# Designing a minibinder against a TfoX N-terminal domain protein

The target is a TfoX N-terminal domain-containing protein from Alphaproteobacteria, possibly a single domain of it. Its binding site combines a hydrophobic patch rich in methionine and phenylalanine with several lysines and arginines, mostly on strands and loops.

Target sequence: MAYDEGHATVMREDLFAAGDLPGSEEKRMFGGLCFLSFGNMVCGVHKGGGMYRVGPDRYETALALPGVEELSFTGRPMKGLVEVDDDVLGNDDTRKALTDLAMAFAATLPPKPPKKPKPAKGTQRKSR

Starting minibinder, 76 residues: SEEIKRMVEMVIPEFIDVLRREGEEEILRYFDGEDRRVVREIIRLIKEGREEEAKRLAKKYPHIVFNVFFDFGNFQ

Every structure and outcome here is computed, and none is measured. In each round, a script mutates the current lead, the best binder so far.

## Round 1

Problem: What is the expected binding outcome of Asn67→Asp?

Solution: Probably greatly diminished binding. Asn67, in binder helix 5, rests against target Met78, and the variant cannot be placed on the target with confidence. The two side chains are similar in size, so the new charge or lost hydrogen-bond donor may be responsible. The starting design stays.

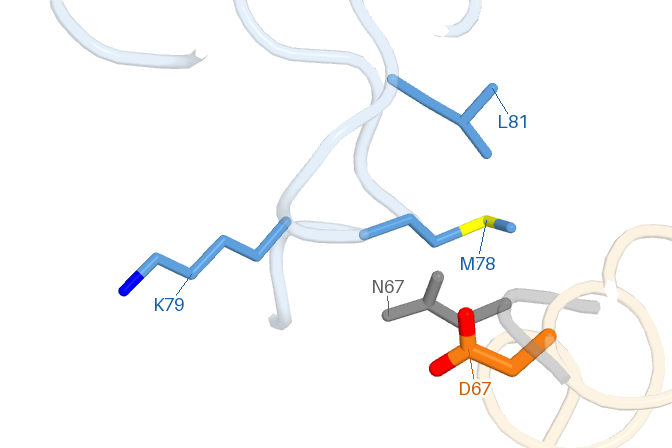
Asn67→Asp near target Met78, Lys79 and Leu81, with the old side chain gray, the new one orange and target residues blue. Throughout, dashed lines are the polar contacts of just the one model drawn; the text follows the consensus of the predictions, so the two can differ.

## Round 2

Problem: Does the variant with Met10→Ala and Asn74→Pro lose or gain affinity?

Solution: It loses much of its predicted affinity and is dropped. No reliable complex emerges. Binder Met10 only grazes target Phe30, whereas Asn74, in the binder's tail, lies against target Lys112 and Lys115 and hydrogen-bonds to Pro113 and Lys115. Proline may disrupt that network, although the mutations are not tested separately.

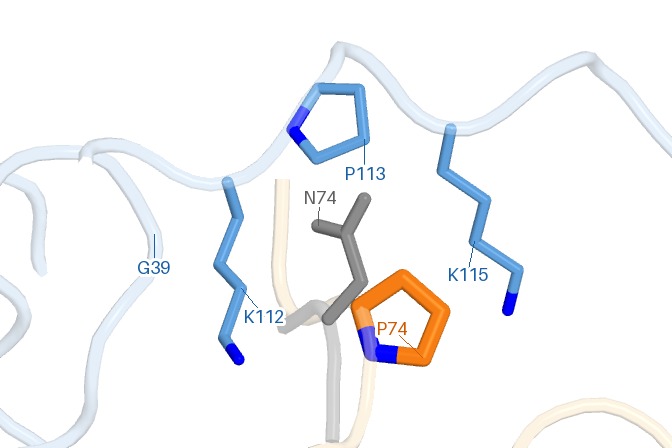
Asn74→Pro near target Gly39, Lys112, Pro113 and Lys115.

## Round 3

Problem: Does Arg29→Asp compromise binding relative to the current lead?

Solution: Yes, predicted binding weakens, so the lead stands. Arg29, in binder helix 2, forms a salt bridge with target Asp57 and a backbone hydrogen bond with Lys79. Aspartate makes no lasting contact and may be repelled by Asp57.

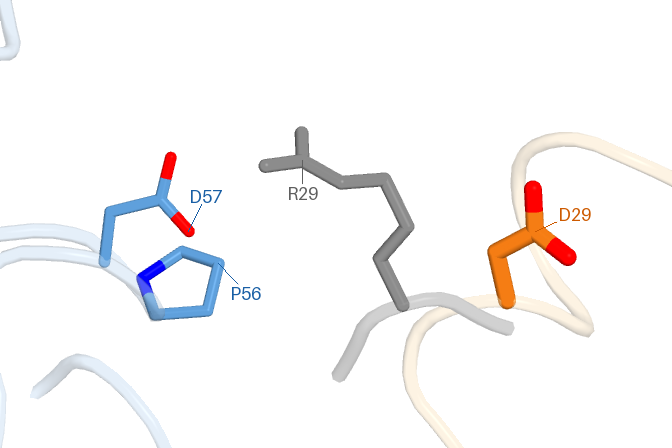
Arg29→Asp near target Pro56 and Asp57.

## Round 4

Problem: Tighter or looser binding after Tyr30→Lys?

Solution: Neither, really, in the prediction, and the lead is unchanged. Tyr30, in binder helix 2, leans on target Pro56, while lysine finds no steady partner. The ring's contact seems dispensable, though new hydrogen bonds elsewhere may compensate.

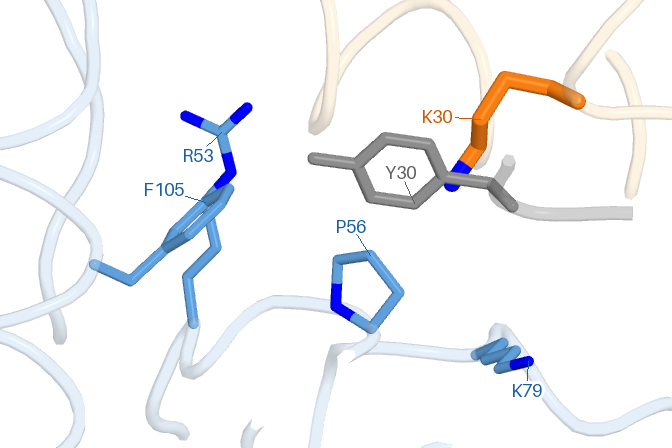
Tyr30→Lys near target Arg53, Pro56, Lys79 and Phe105.

## Round 5

Problem: In which direction, if any, does binding move with Ile4→Pro, Glu14→Asn and Asp35→Thr?

Solution: Steeply downward in the model, so none is kept. Proline still touches target Phe73, as isoleucine does, but may strain binder helix 1. Binder positions 14 and 35 lose their salt bridges to target Lys115 and Arg76, respectively. Any of these changes could contribute.

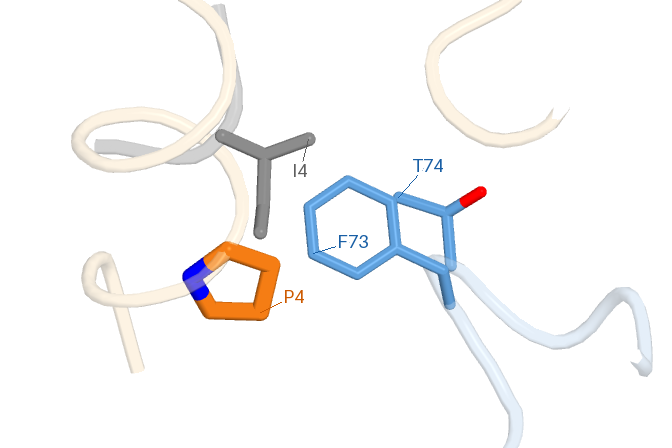
Ile4→Pro near target Phe73 and Thr74.

## Round 6

Problem: What outcome is expected from Asp35→Met with Phe66→Trp?

Solution: Much weaker predicted binding, and the lead stays. Methionine gives up the salt bridge to target Arg76. Phe66, in binder helix 5, sits against target Phe73 and Thr74, while tryptophan reaches Met41, Phe73, Met78 and Leu81. The binder also docks differently, so the larger ring's extra contacts need not mean a better fit.

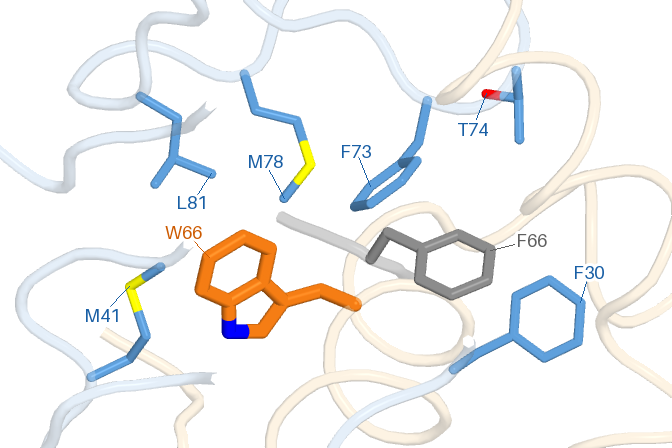
Phe66→Trp near target Met41, Phe73, Thr74, Met78 and Leu81.

## Round 7

Problem: Is affinity lost or gained with Met10→Val, Asp35→Pro and Phe69→Leu?

Solution: Predicted affinity falls sharply, and the variant is discarded. It has no trustworthy docked structure. Proline removes the charge that pairs with target Arg76 and may distort binder helix 3, while leucine replaces a ring lying on target Met29 and Phe30. The individual effects cannot be separated.

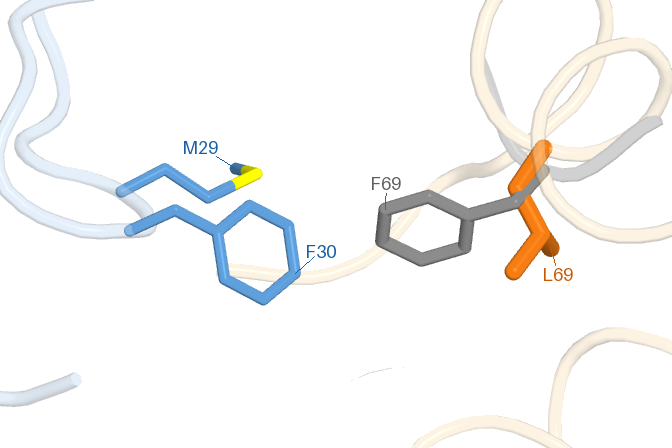
Phe69→Leu near target Met29 and Phe30, with the variant laid onto the earlier design's pose.

## Round 8

Problem: Does Asp71→Gln compromise binding?

Solution: No, it is a predicted improvement and becomes the current lead. This helix 5 position trades its salt bridge with target Arg53 for a hydrogen bond, keeping the backbone one. Elsewhere, binder Gln76 gains a backbone hydrogen bond to target Lys27, and binder Phe69 leaves target Met29. Arg53 apparently does not need a charged partner.

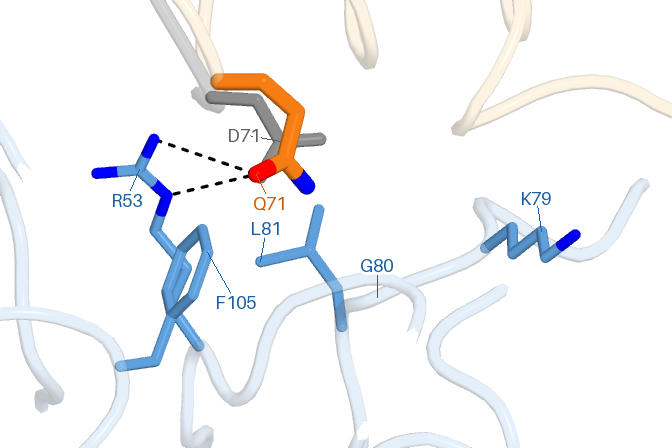
Asp71→Gln near target Arg53, Lys79, Leu81 and Phe105.

## Round 9

Problem: Is binding tighter or looser after Tyr30→Glu?

Solution: Neither, according to the model, so tyrosine stays. The contact with target Pro56 disappears again, along with the salt bridges from binder Arg29 and Asp32 to target Asp57 and Lys79. Other contacts form, including a hydrogen bond from binder His63 to target Arg76. This hints that Round 3 reflects more than a missing salt bridge.

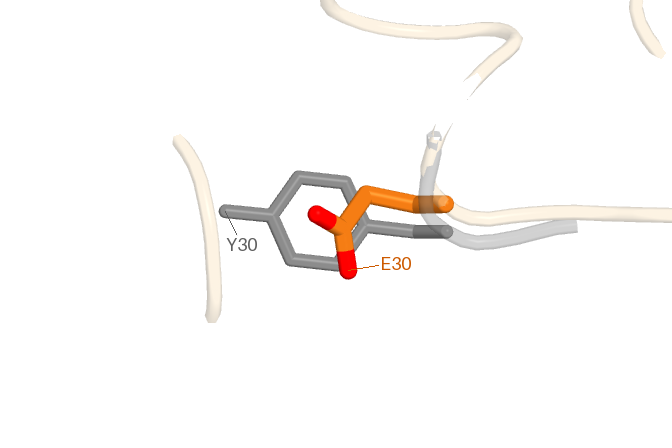
Tyr30→Glu with the old binder laid onto the new pose and no target residue near enough to draw.

## Round 10

Problem: Which way does binding move with Phe69→Tyr and Gln76→Tyr?

Solution: Upward: predicted binding improves, and both mutations join the lead. Binder Tyr69 keeps the ring contact with target Phe30. At the binder's tip, Tyr76 retains glutamine's contacts with target Lys27 and Gly39 and spreads across Glu25, Phe38 and Lys112 through Lys115. That broader coverage may help, but either mutation could supply the gain.

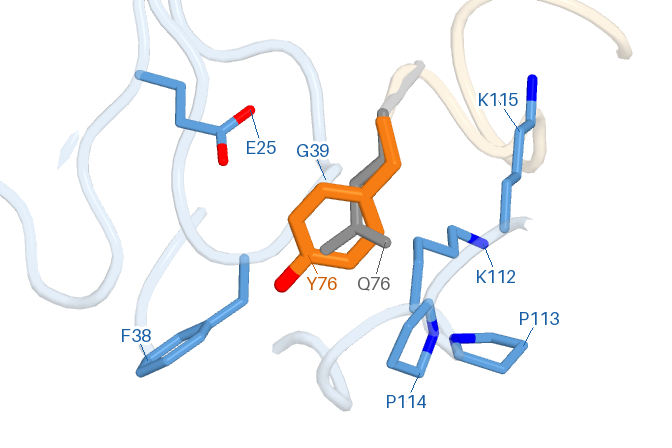
Gln76→Tyr near target Glu25, Phe38, Gly39 and Lys112 through Lys115.

## Round 11

Problem: What is the expected effect of Tyr76→Phe?

Solution: Diminished binding is predicted, so tyrosine remains. Phenylalanine touches the same target residues, although binder Phe70 loses target Met78. The local contacts do not explain why the hydroxyl matters.

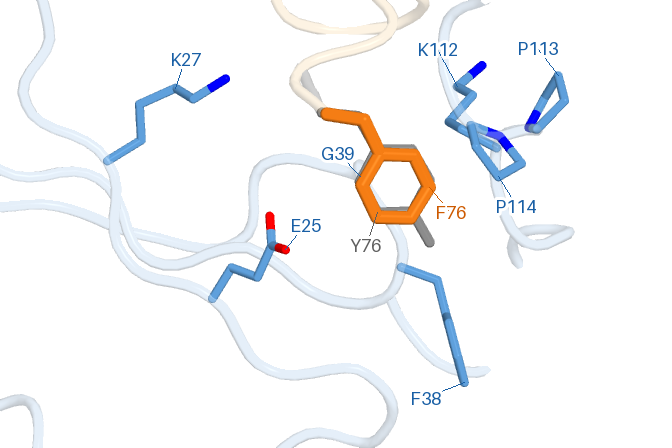
Tyr76→Phe near target Glu25, Lys27, Phe38 and Pro114.

## Round 12

Problem: Does the Asn67→His variant lose or gain affinity?

Solution: It loses predicted affinity and is set aside. Like asparagine in the current lead, histidine touches target Met78 and hydrogen-bonds to the Lys79 backbone. However, binder Phe66 loses target Thr74 and binder Phe70 loses target Phe73, suggesting that the bulkier side chain unsettles its neighbours.

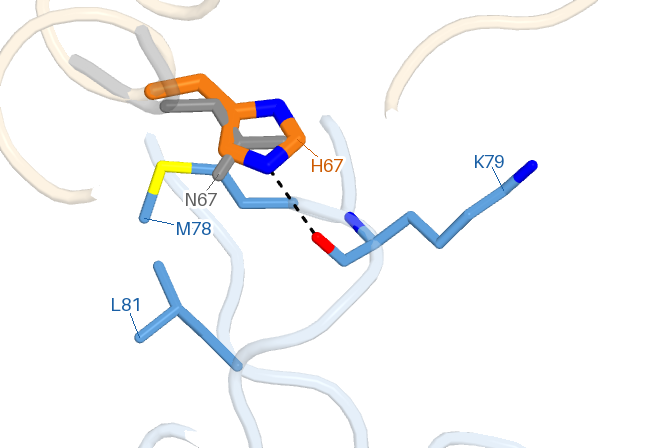
Asn67→His near target Met78, Lys79 and Leu81.

## Round 13

Problem: Does pairing Asn67→His with Tyr76→Gln compromise binding?

Solution: Yes, severely in the prediction, and the lead holds. Binder His67 now lacks the hydrogen bond to target Lys79. Binder Gln76 bonds to the backbone of target Lys112 and Pro113 but covers less surface than tyrosine. The drop exceeds that of histidine alone, so glutamine appears costly in this particular background.

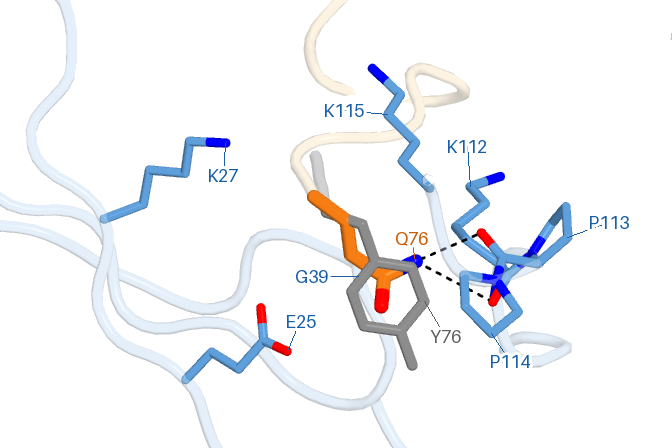
Tyr76→Gln near target Glu25, Lys27, Gly39 and Lys112 through Lys115.

## Round 14

Problem: Tighter or looser after Tyr30→Ile and Phe66→Asn?

Solution: Looser, as modelled, so neither is kept. Isoleucine preserves the contact with target Pro56. Asparagine keeps target Phe73 but loses Thr74, and binder Phe70 loses some packing too. Since binder position 30 tolerates other mutations, the small polar residue at 66 is the likelier cause, though it is not isolated.

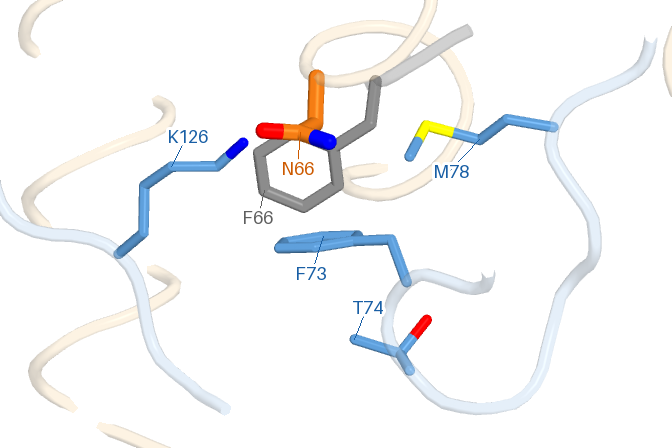
Phe66→Asn near target Phe73, Thr74 and Met78.

## Round 15

Problem: In which direction does binding change with Phe70→Leu, Gln71→Ser and Tyr76→Gln?

Solution: Upward in the prediction, making this the current lead. Leucine keeps target Met41 and Leu81 while giving up Phe30, Phe73 and Met78. Serine holds only the backbone hydrogen bond to target Arg53. Glutamine exchanges most of tyrosine's packing for hydrogen bonds to the backbone of target Lys112 and Pro113. Smaller side chains may let helix 5 settle better, but the contacts alone do not explain the gain.

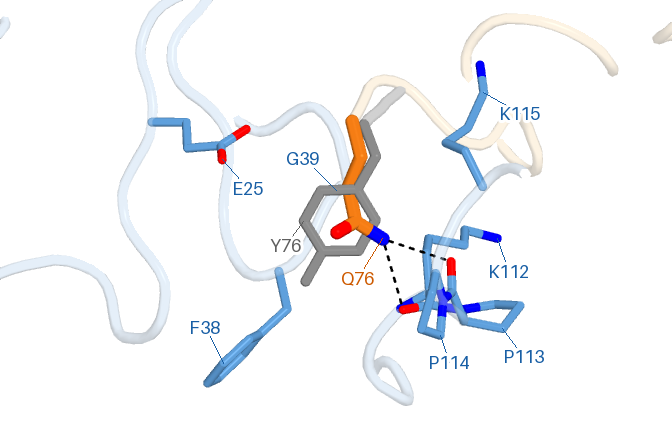
Tyr76→Gln near target Phe38, Gly39, Lys112 and Pro113.

## Round 16

Problem: What is the expected outcome of Tyr69→Phe with Leu70→Phe?

Solution: Weaker computed binding, and the lead stands. Both residues keep their predecessors' contacts, with binder Phe69 adding target Met29 and binder Phe70 adding target Phe73. The extra hydrophobic contact does not account for the decline, and neither mutation can be singled out.

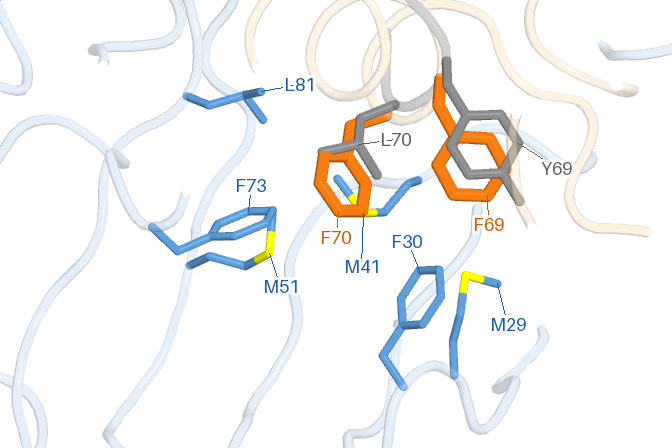
Tyr69→Phe and Leu70→Phe near target Met29, Phe30, Met41, Phe73 and Leu81.

## What this target wants from a binder

The best design comes from Round 15 and is predicted to bind far better than the start, with a confidently modelled interface. Its net mutations are Phe69→Tyr, Phe70→Leu and Asp71→Ser.

Final sequence: SEEIKRMVEMVIPEFIDVLRREGEEEILRYFDGEDRRVVREIIRLIKEGREEEAKRLAKKYPHIVFNVYLSFGNFQ

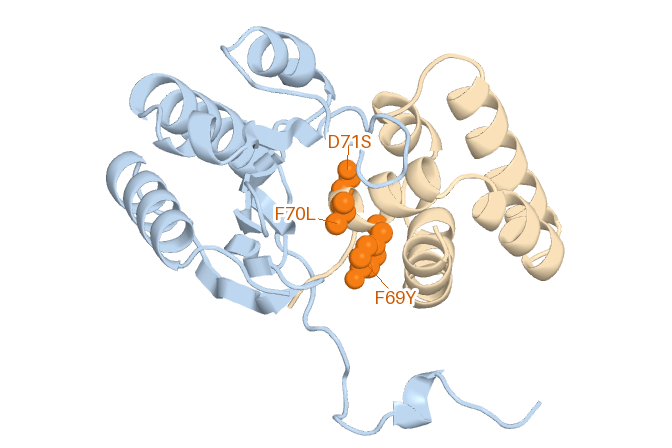
The final complex, with the target pale blue, the binder pale orange and side chains that differ from the start as orange spheres.

The predictions favor an interface carried by binder helix 5 and the tail. In the helix, they favor Phe66 against target Phe73 and Thr74, and a compact, neutral Asn67 beside target Met78 and Lys79. They prefer binder Tyr69 on target Phe30, together with binder Leu70 on target Met41 and Leu81, over a pair of phenylalanines. A neutral polar residue at binder position 71 suits target Arg53.

In the tail, Asn74 hydrogen-bonds to the target's lysine- and proline-rich loop, while Phe75, never mutated, covers target Met29, Leu36 and Met41. Binder position 76 takes glutamine or tyrosine depending on the background, and tyrosine fares better there than phenylalanine. Elsewhere on the binder, position 30 is tolerant, while the predictions support keeping Arg29 and, less certainly, Asp35, which is only mutated in combinations.

The predictions disfavor aspartate at binder positions 29 and 67, histidine at 67, and every tested combination that introduces proline or replaces Phe66. Extra contacts alone are a poor reason to choose a larger side chain.